Side-chain choices in a minibinder against HspQ

The target was the heat shock protein HspQ from Alphaproteobacteria. Its site consisted mostly of strands and loops, offering exposed backbone for hydrogen bonding alongside both nonpolar and charged side chains.

Target sequence: MPPRKSAAPATRRRRRKRTAEPAVRRAKYALGQVVRHRVYAFRGVVFDIDPVFNNTEDWWESIPAEIRPVKDQPFYHLLAENDETEYIAYVSEQNLLPDTSGEPLRHPQLSDYFVEDEDGRYRAVFIQPH

Starting minibinder, 77 residues: PPPAEAVRAEVVIELESGITLVIELEVLLREGEWRRVRLGQTGKQRMRPVRVRLLEELDARIDVRKFDDAWDLRLTR

The binder's second strand paired with the target backbone between Ala23 and Leu31. Its third strand lay against target Phe126 and Ile127, and the following loop reached target Asp48 and His77. All structures and binding effects described here were predicted by computation, and none was measured. Each step was built on, and compared with, the best design so far, called the current lead.

Step 1, L25R in the binder's second strand, was predicted to bind worse than the start. The leucine had rested against target Leu31, whereas the arginine variant could not be placed on the target with confidence. A long, charged side chain may have been hard to accommodate beside that nonpolar residue. The start remained the current lead.

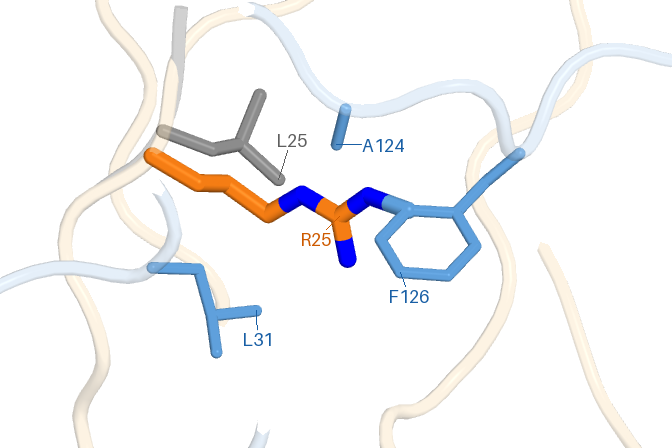
L25R near target Leu31, Ala124 and Phe126, with the old side chain gray, the new one orange and target residues blue. Here and below, any dashes link polar atoms that lie close in one sampled model; a bond that most other predictions lack is treated as absent in the text.

Step 2, L15Y in the first strand, outperformed the start in silico by a wide margin. Both side chains lay against target Pro51, but a flat aromatic ring often stacks well on proline, which may explain the gain. Binder Leu21 also picked up target Ile49, and binder Leu28 reached target Val115. This variant became the current lead.

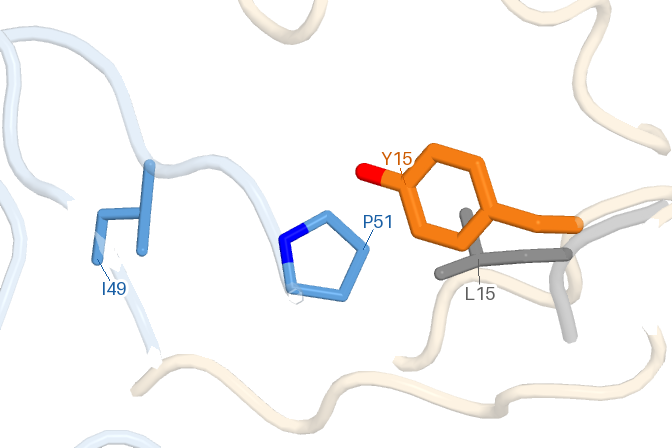
L15Y beside target Ile49 and Pro51.

Step 3 combined L21R in the second strand with G40S in the loop after the third, and was predicted to bind far worse. Binder Leu21 had contacted target Arg25, Ile49 and Pro51, while the backbone of binder Gly40 had hydrogen-bonded to target Asp48. No reliable bound arrangement emerged for the variant. Positive charge in a largely nonpolar patch beside an arginine was a plausible cause, but the effects could not be separated. Both substitutions were dropped.

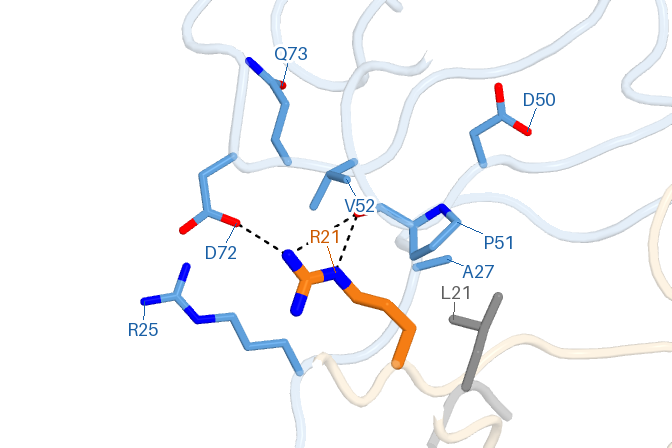
L21R among target residues including Arg25, Ala27, Pro51 and Val52.

Step 4, T20V in the second strand, left predicted binding about the same. Valine, similar in shape to threonine, kept the backbone hydrogen bonds to target Ala23 and Arg25 and the contact with target Val24, suggesting that the hydroxyl mattered little. Contacts with target Val115 and the Ile127 backbone lapsed at no evident cost. The current lead stood.

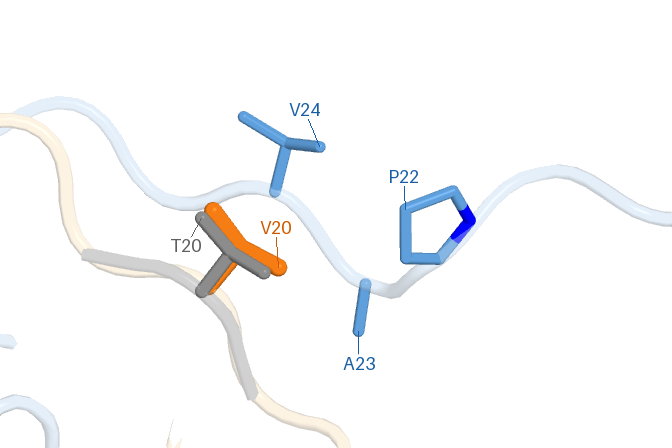
T20V beside target Pro22, Ala23 and Val24.

Step 5, L25Q in the second strand, was predicted to bind better. Glutamine still leaned on target Leu31 and added a hydrogen bond to its backbone. A neutral amide apparently suited this spot in a way that the larger, charged arginine had not. Nearby contacts rearranged, with binder Ile23 moving from target Leu31 to Ala30, and binder Ile19 and Val27 gaining target Val52 and Val125, respectively. L25Q was carried forward.

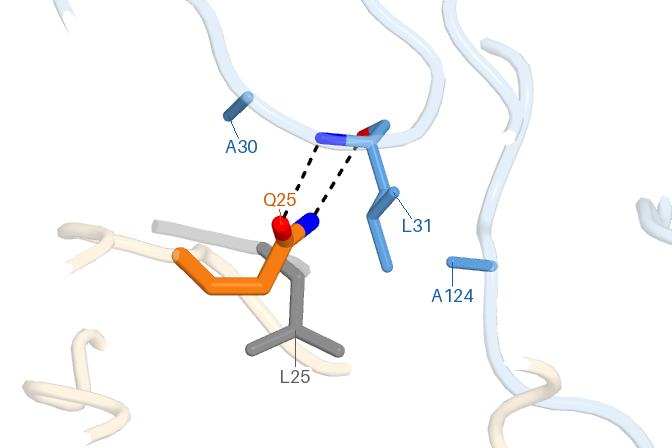
L25Q with target Ala30, Leu31 and Ala124.

Step 6, the loop substitution G40Y, underperformed in silico. Tyrosine preserved the backbone hydrogen bond to target Asp48 and added packing against Asp48 and Tyr113. However, binder Thr42 lost its contact with target Phe47 and a hydrogen bond to Asp48, and binder Arg38 lost its bond to the target Asp112 backbone. The ring seemed to cost its neighbors more than it contributed, and glycine stayed.

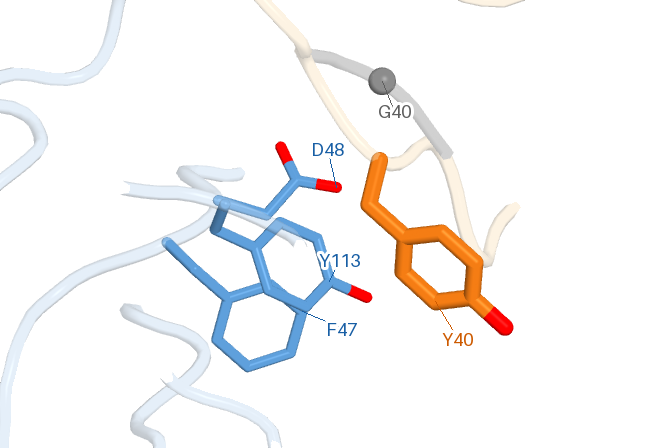
G40Y with target Phe47, Asp48 and Tyr113.

Step 7 tried G40L at the same position, and predicted binding was worse. Leucine only grazed target Asp48, without glycine's backbone hydrogen bond. Glycine fits tight spaces and unusual backbone angles, and this loop may have needed either property. The substitution was not kept.

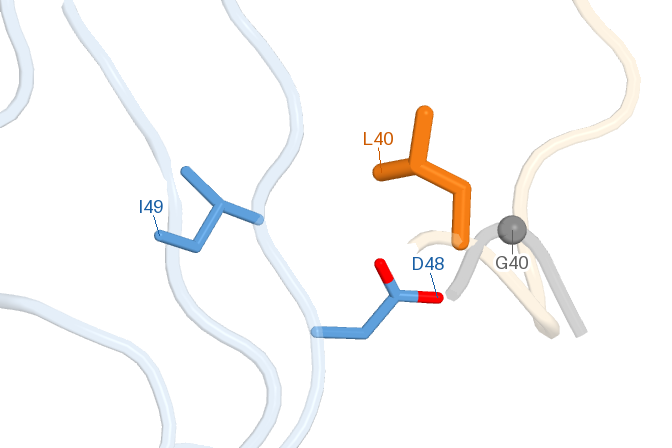
G40L near target Asp48 and Ile49.

Step 8, V22L in the second strand, performed on a par with the current lead in silico. The backbone bonds to target Arg25 and Ala27 persisted, as did packing on target Arg26, and leucine also reached target Val24. The extra contact brought no clear benefit, perhaps because this position worked largely through its backbone. Valine was retained.

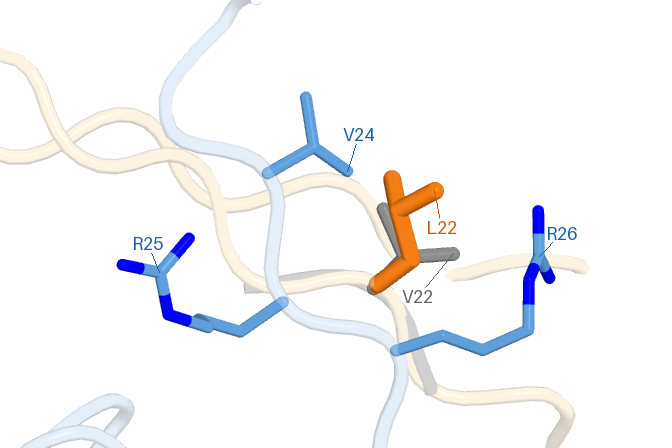
V22L against target Val24, Arg25 and Arg26.

Step 9, I23M in the same strand, was predicted to bind worse. Isoleucine had sat against target Ala30 and Ile49, while methionine merely brushed Ala27, Leu31 and Ile49. Binder Val27 and Val37 also lost target Val125. Both side chains are nonpolar, so isoleucine's branched, strand-favoring shape probably mattered. The current lead was unchanged.

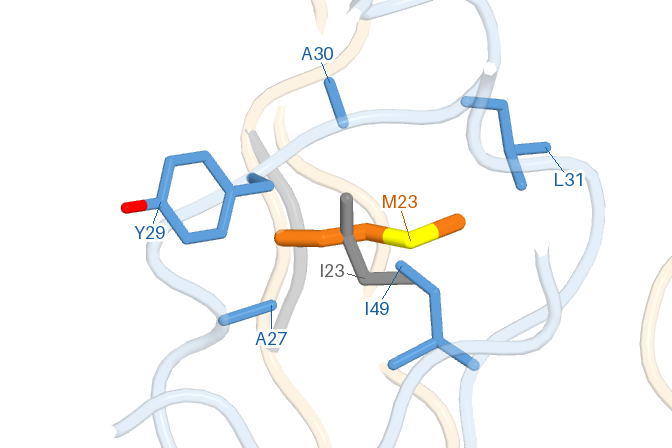
I23M among target Ala27, Tyr29, Ala30, Leu31 and Ile49.

Step 10 paired T20I in the second strand with P49V in the fourth, and outperformed the current lead in silico. Binder Ile20 kept the backbone pairing and extended its packing from target Val24 to Pro22, which valine had not done. Binder position 49 made no lasting target contact in either form, though replacing proline could have steadied its strand. Either substitution might have supplied the gain, which came despite lost contacts with target Asp112, Tyr113 and Arg121. Both entered the current lead.

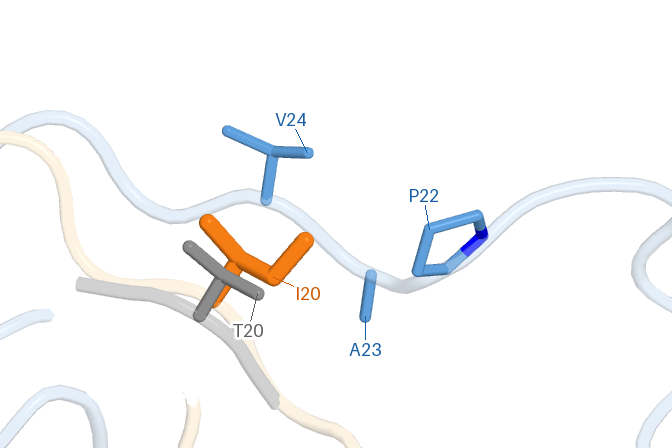
T20I beside target Pro22, Ala23 and Val24.

Step 11 brought E26P in the second strand together with R36E in the third, and the pair underperformed in silico. Binder Glu26 had formed a salt bridge with target Arg123, which proline scarcely touched. Binder position 36 made only glancing contacts near target Phe126 before and after. The lost charge pair and a proline within a strand were likely liabilities, although R36E may have contributed. Neither was kept.

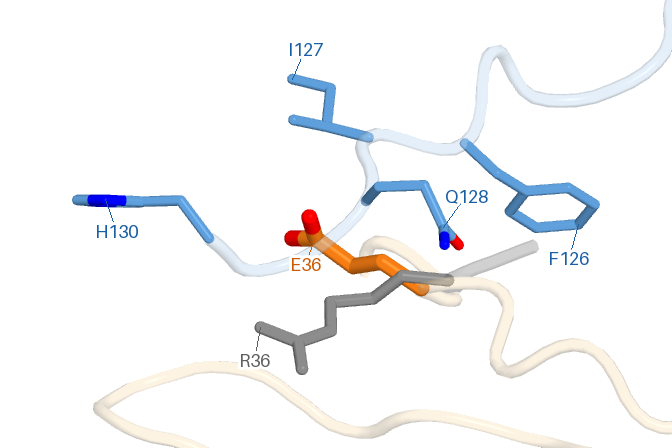
R36E near target Phe126, Ile127, Gln128 and His130.

Step 12, R38N in the third strand, was predicted to bind worse. Asparagine maintained arginine's contact with target Phe126, and its backbone gained a hydrogen bond with target Ala124. Meanwhile, binder Gly40 lost its backbone bond to target Asp48, so disturbance of the loop may have outweighed the new interaction. Arginine stayed.

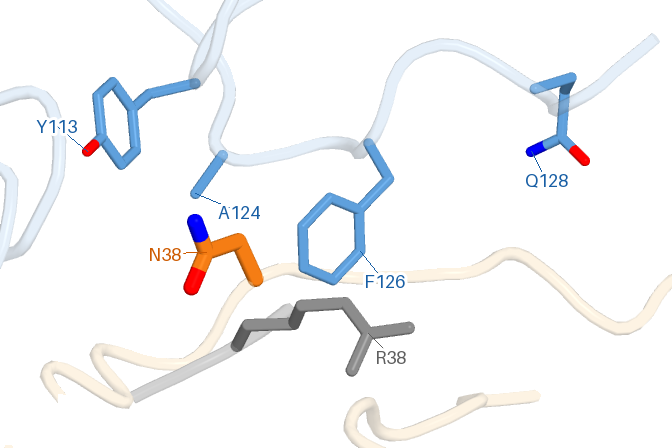
R38N with target Tyr113, Ala124, Phe126 and Gln128.

Step 13, the loop substitution G43L, underperformed badly in silico. Glycine had barely reached target Asp48, whereas leucine pressed against target Asp50 and Asn54. The binder shifted on the target, and its Gln45 lost contact with target Asn54. Although new contacts appeared elsewhere, the added bulk seemed to force a poorer overall fit. The variant was set aside.

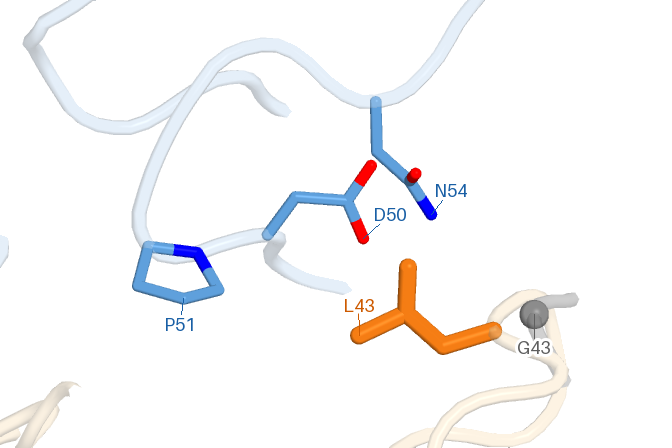
G43L beside target Asp50, Pro51 and Asn54.

Step 14 joined Y15L in the first strand with I20W in the second, and was predicted to bind much worse. Leucine still met target Pro51, and tryptophan kept isoleucine's partners, so the local contacts explained little. The binder moved, however, and among other rearrangements its Gln25 lost the hydrogen bond to target Leu31. Removing the tyrosine was a likely cause given step 2, leaving tryptophan's own effect unknown. Neither substitution was adopted.

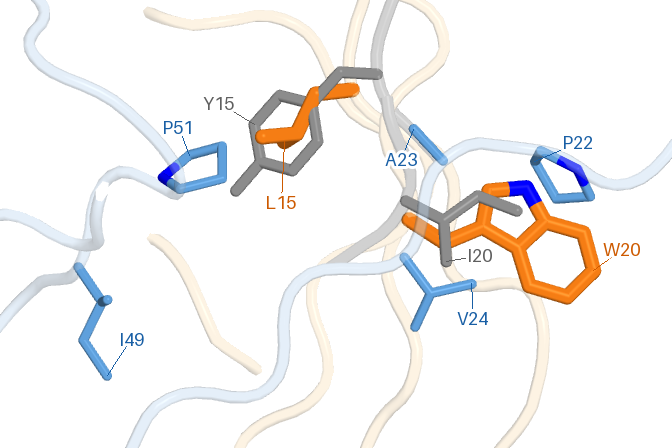
I20W and Y15L with target Pro22, Ala23, Val24, Ile49 and Pro51.

Step 15, P1H at the binder's amino terminus plus Y15L, fell far below the current lead in silico. Proline had only skimmed target Glu118, and histidine found no steady partner. Binder Leu15 remained on target Pro51, but the binder shifted again, with its Ile20, Leu21 and Ile23 losing target Pro22, Ile49 and Ala30, respectively. The pattern suggested that tyrosine helped seat the neighboring strand, though P1H was never tested alone. Both were discarded.

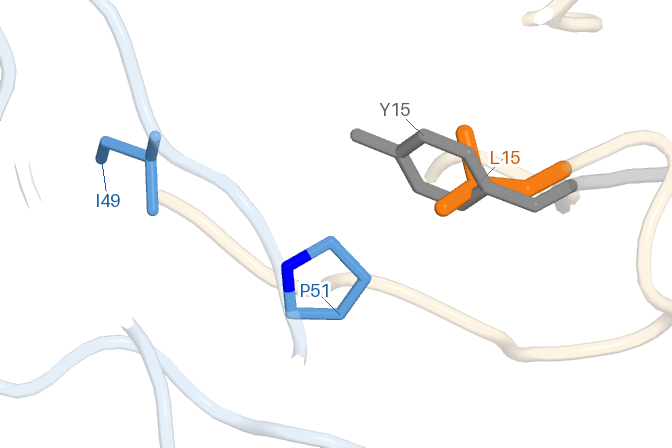
Y15L beside target Ile49 and Pro51.

Step 16, R38S in the third strand, made little difference to predicted binding. Serine gave up the packing on target Phe126 and only lightly touched target Leu31 and Phe47. Arginine's contact therefore appeared dispensable, consistent with the asparagine penalty arising from a disturbed loop. The current lead was retained.

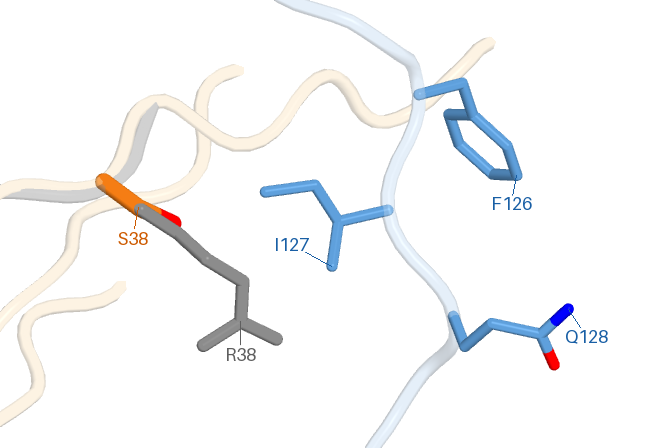
R38S with target Phe126, Ile127 and Gln128.

Step 17 placed V22R and E24W in the second strand, and predicted binding was far worse. Binder Arg22 kept the backbone pairing but brought its positive charge close to target Arg26. Binder Trp24 packed against target Ala30, which glutamate had hardly touched, and formed a backbone bond with target Leu31, while binder Gln25 lost its own bond there. Charge repulsion, crowding or both could have been responsible. Neither substitution was carried forward.

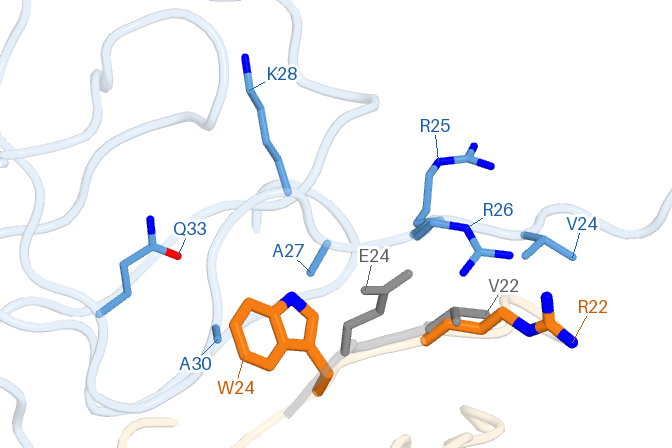
V22R and E24W near target residues including Val24, Arg26, Lys28 and Ala30.

The best design overall was the one from step 10, which carried L15Y, T20I, L25Q and P49V. It was predicted to bind far better than the start, and its interface was modelled with confidence.

Final sequence: PPPAEAVRAEVVIEYESGIILVIEQEVLLREGEWRRVRLGQTGKQRMRVVRVRLLEELDARIDVRKFDDAWDLRLTR

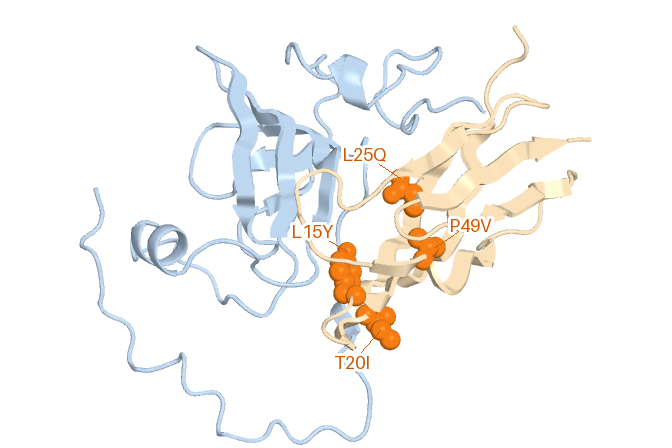
The whole final complex, with the target pale blue, the binder pale orange and side chains that differ from the start as orange spheres.

Taken together, the predictions favored a binder strand paired through positions 20 and 22 with the backbone of target Ala23, Arg25 and Ala27. Around it, they favored tyrosine at binder position 15 against target Pro51, nonpolar Leu21 and branched Ile23 of the binder against target Ile49, and a neutral glutamine at 25 able both to pack on and to hydrogen-bond with target Leu31. Isoleucine at 20 and valine at 49 were supported only as a pair. The preferred models also kept binder Glu26 opposite target Arg123, and the binder loop from 40 to 42 hydrogen-bonded to target Asp48 and His77, with glycines at 40 and 43.

The predictions tolerated leucine at binder position 22 and serine at 38. They disfavored bulk at either loop glycine, leucine at 15, methionine at 23, arginine at 25 and asparagine at 38. On the weaker evidence of paired substitutions, they also argued against tryptophan at 24, proline at 26, and arginine at 21 or 22, where the target already presented arginines of its own.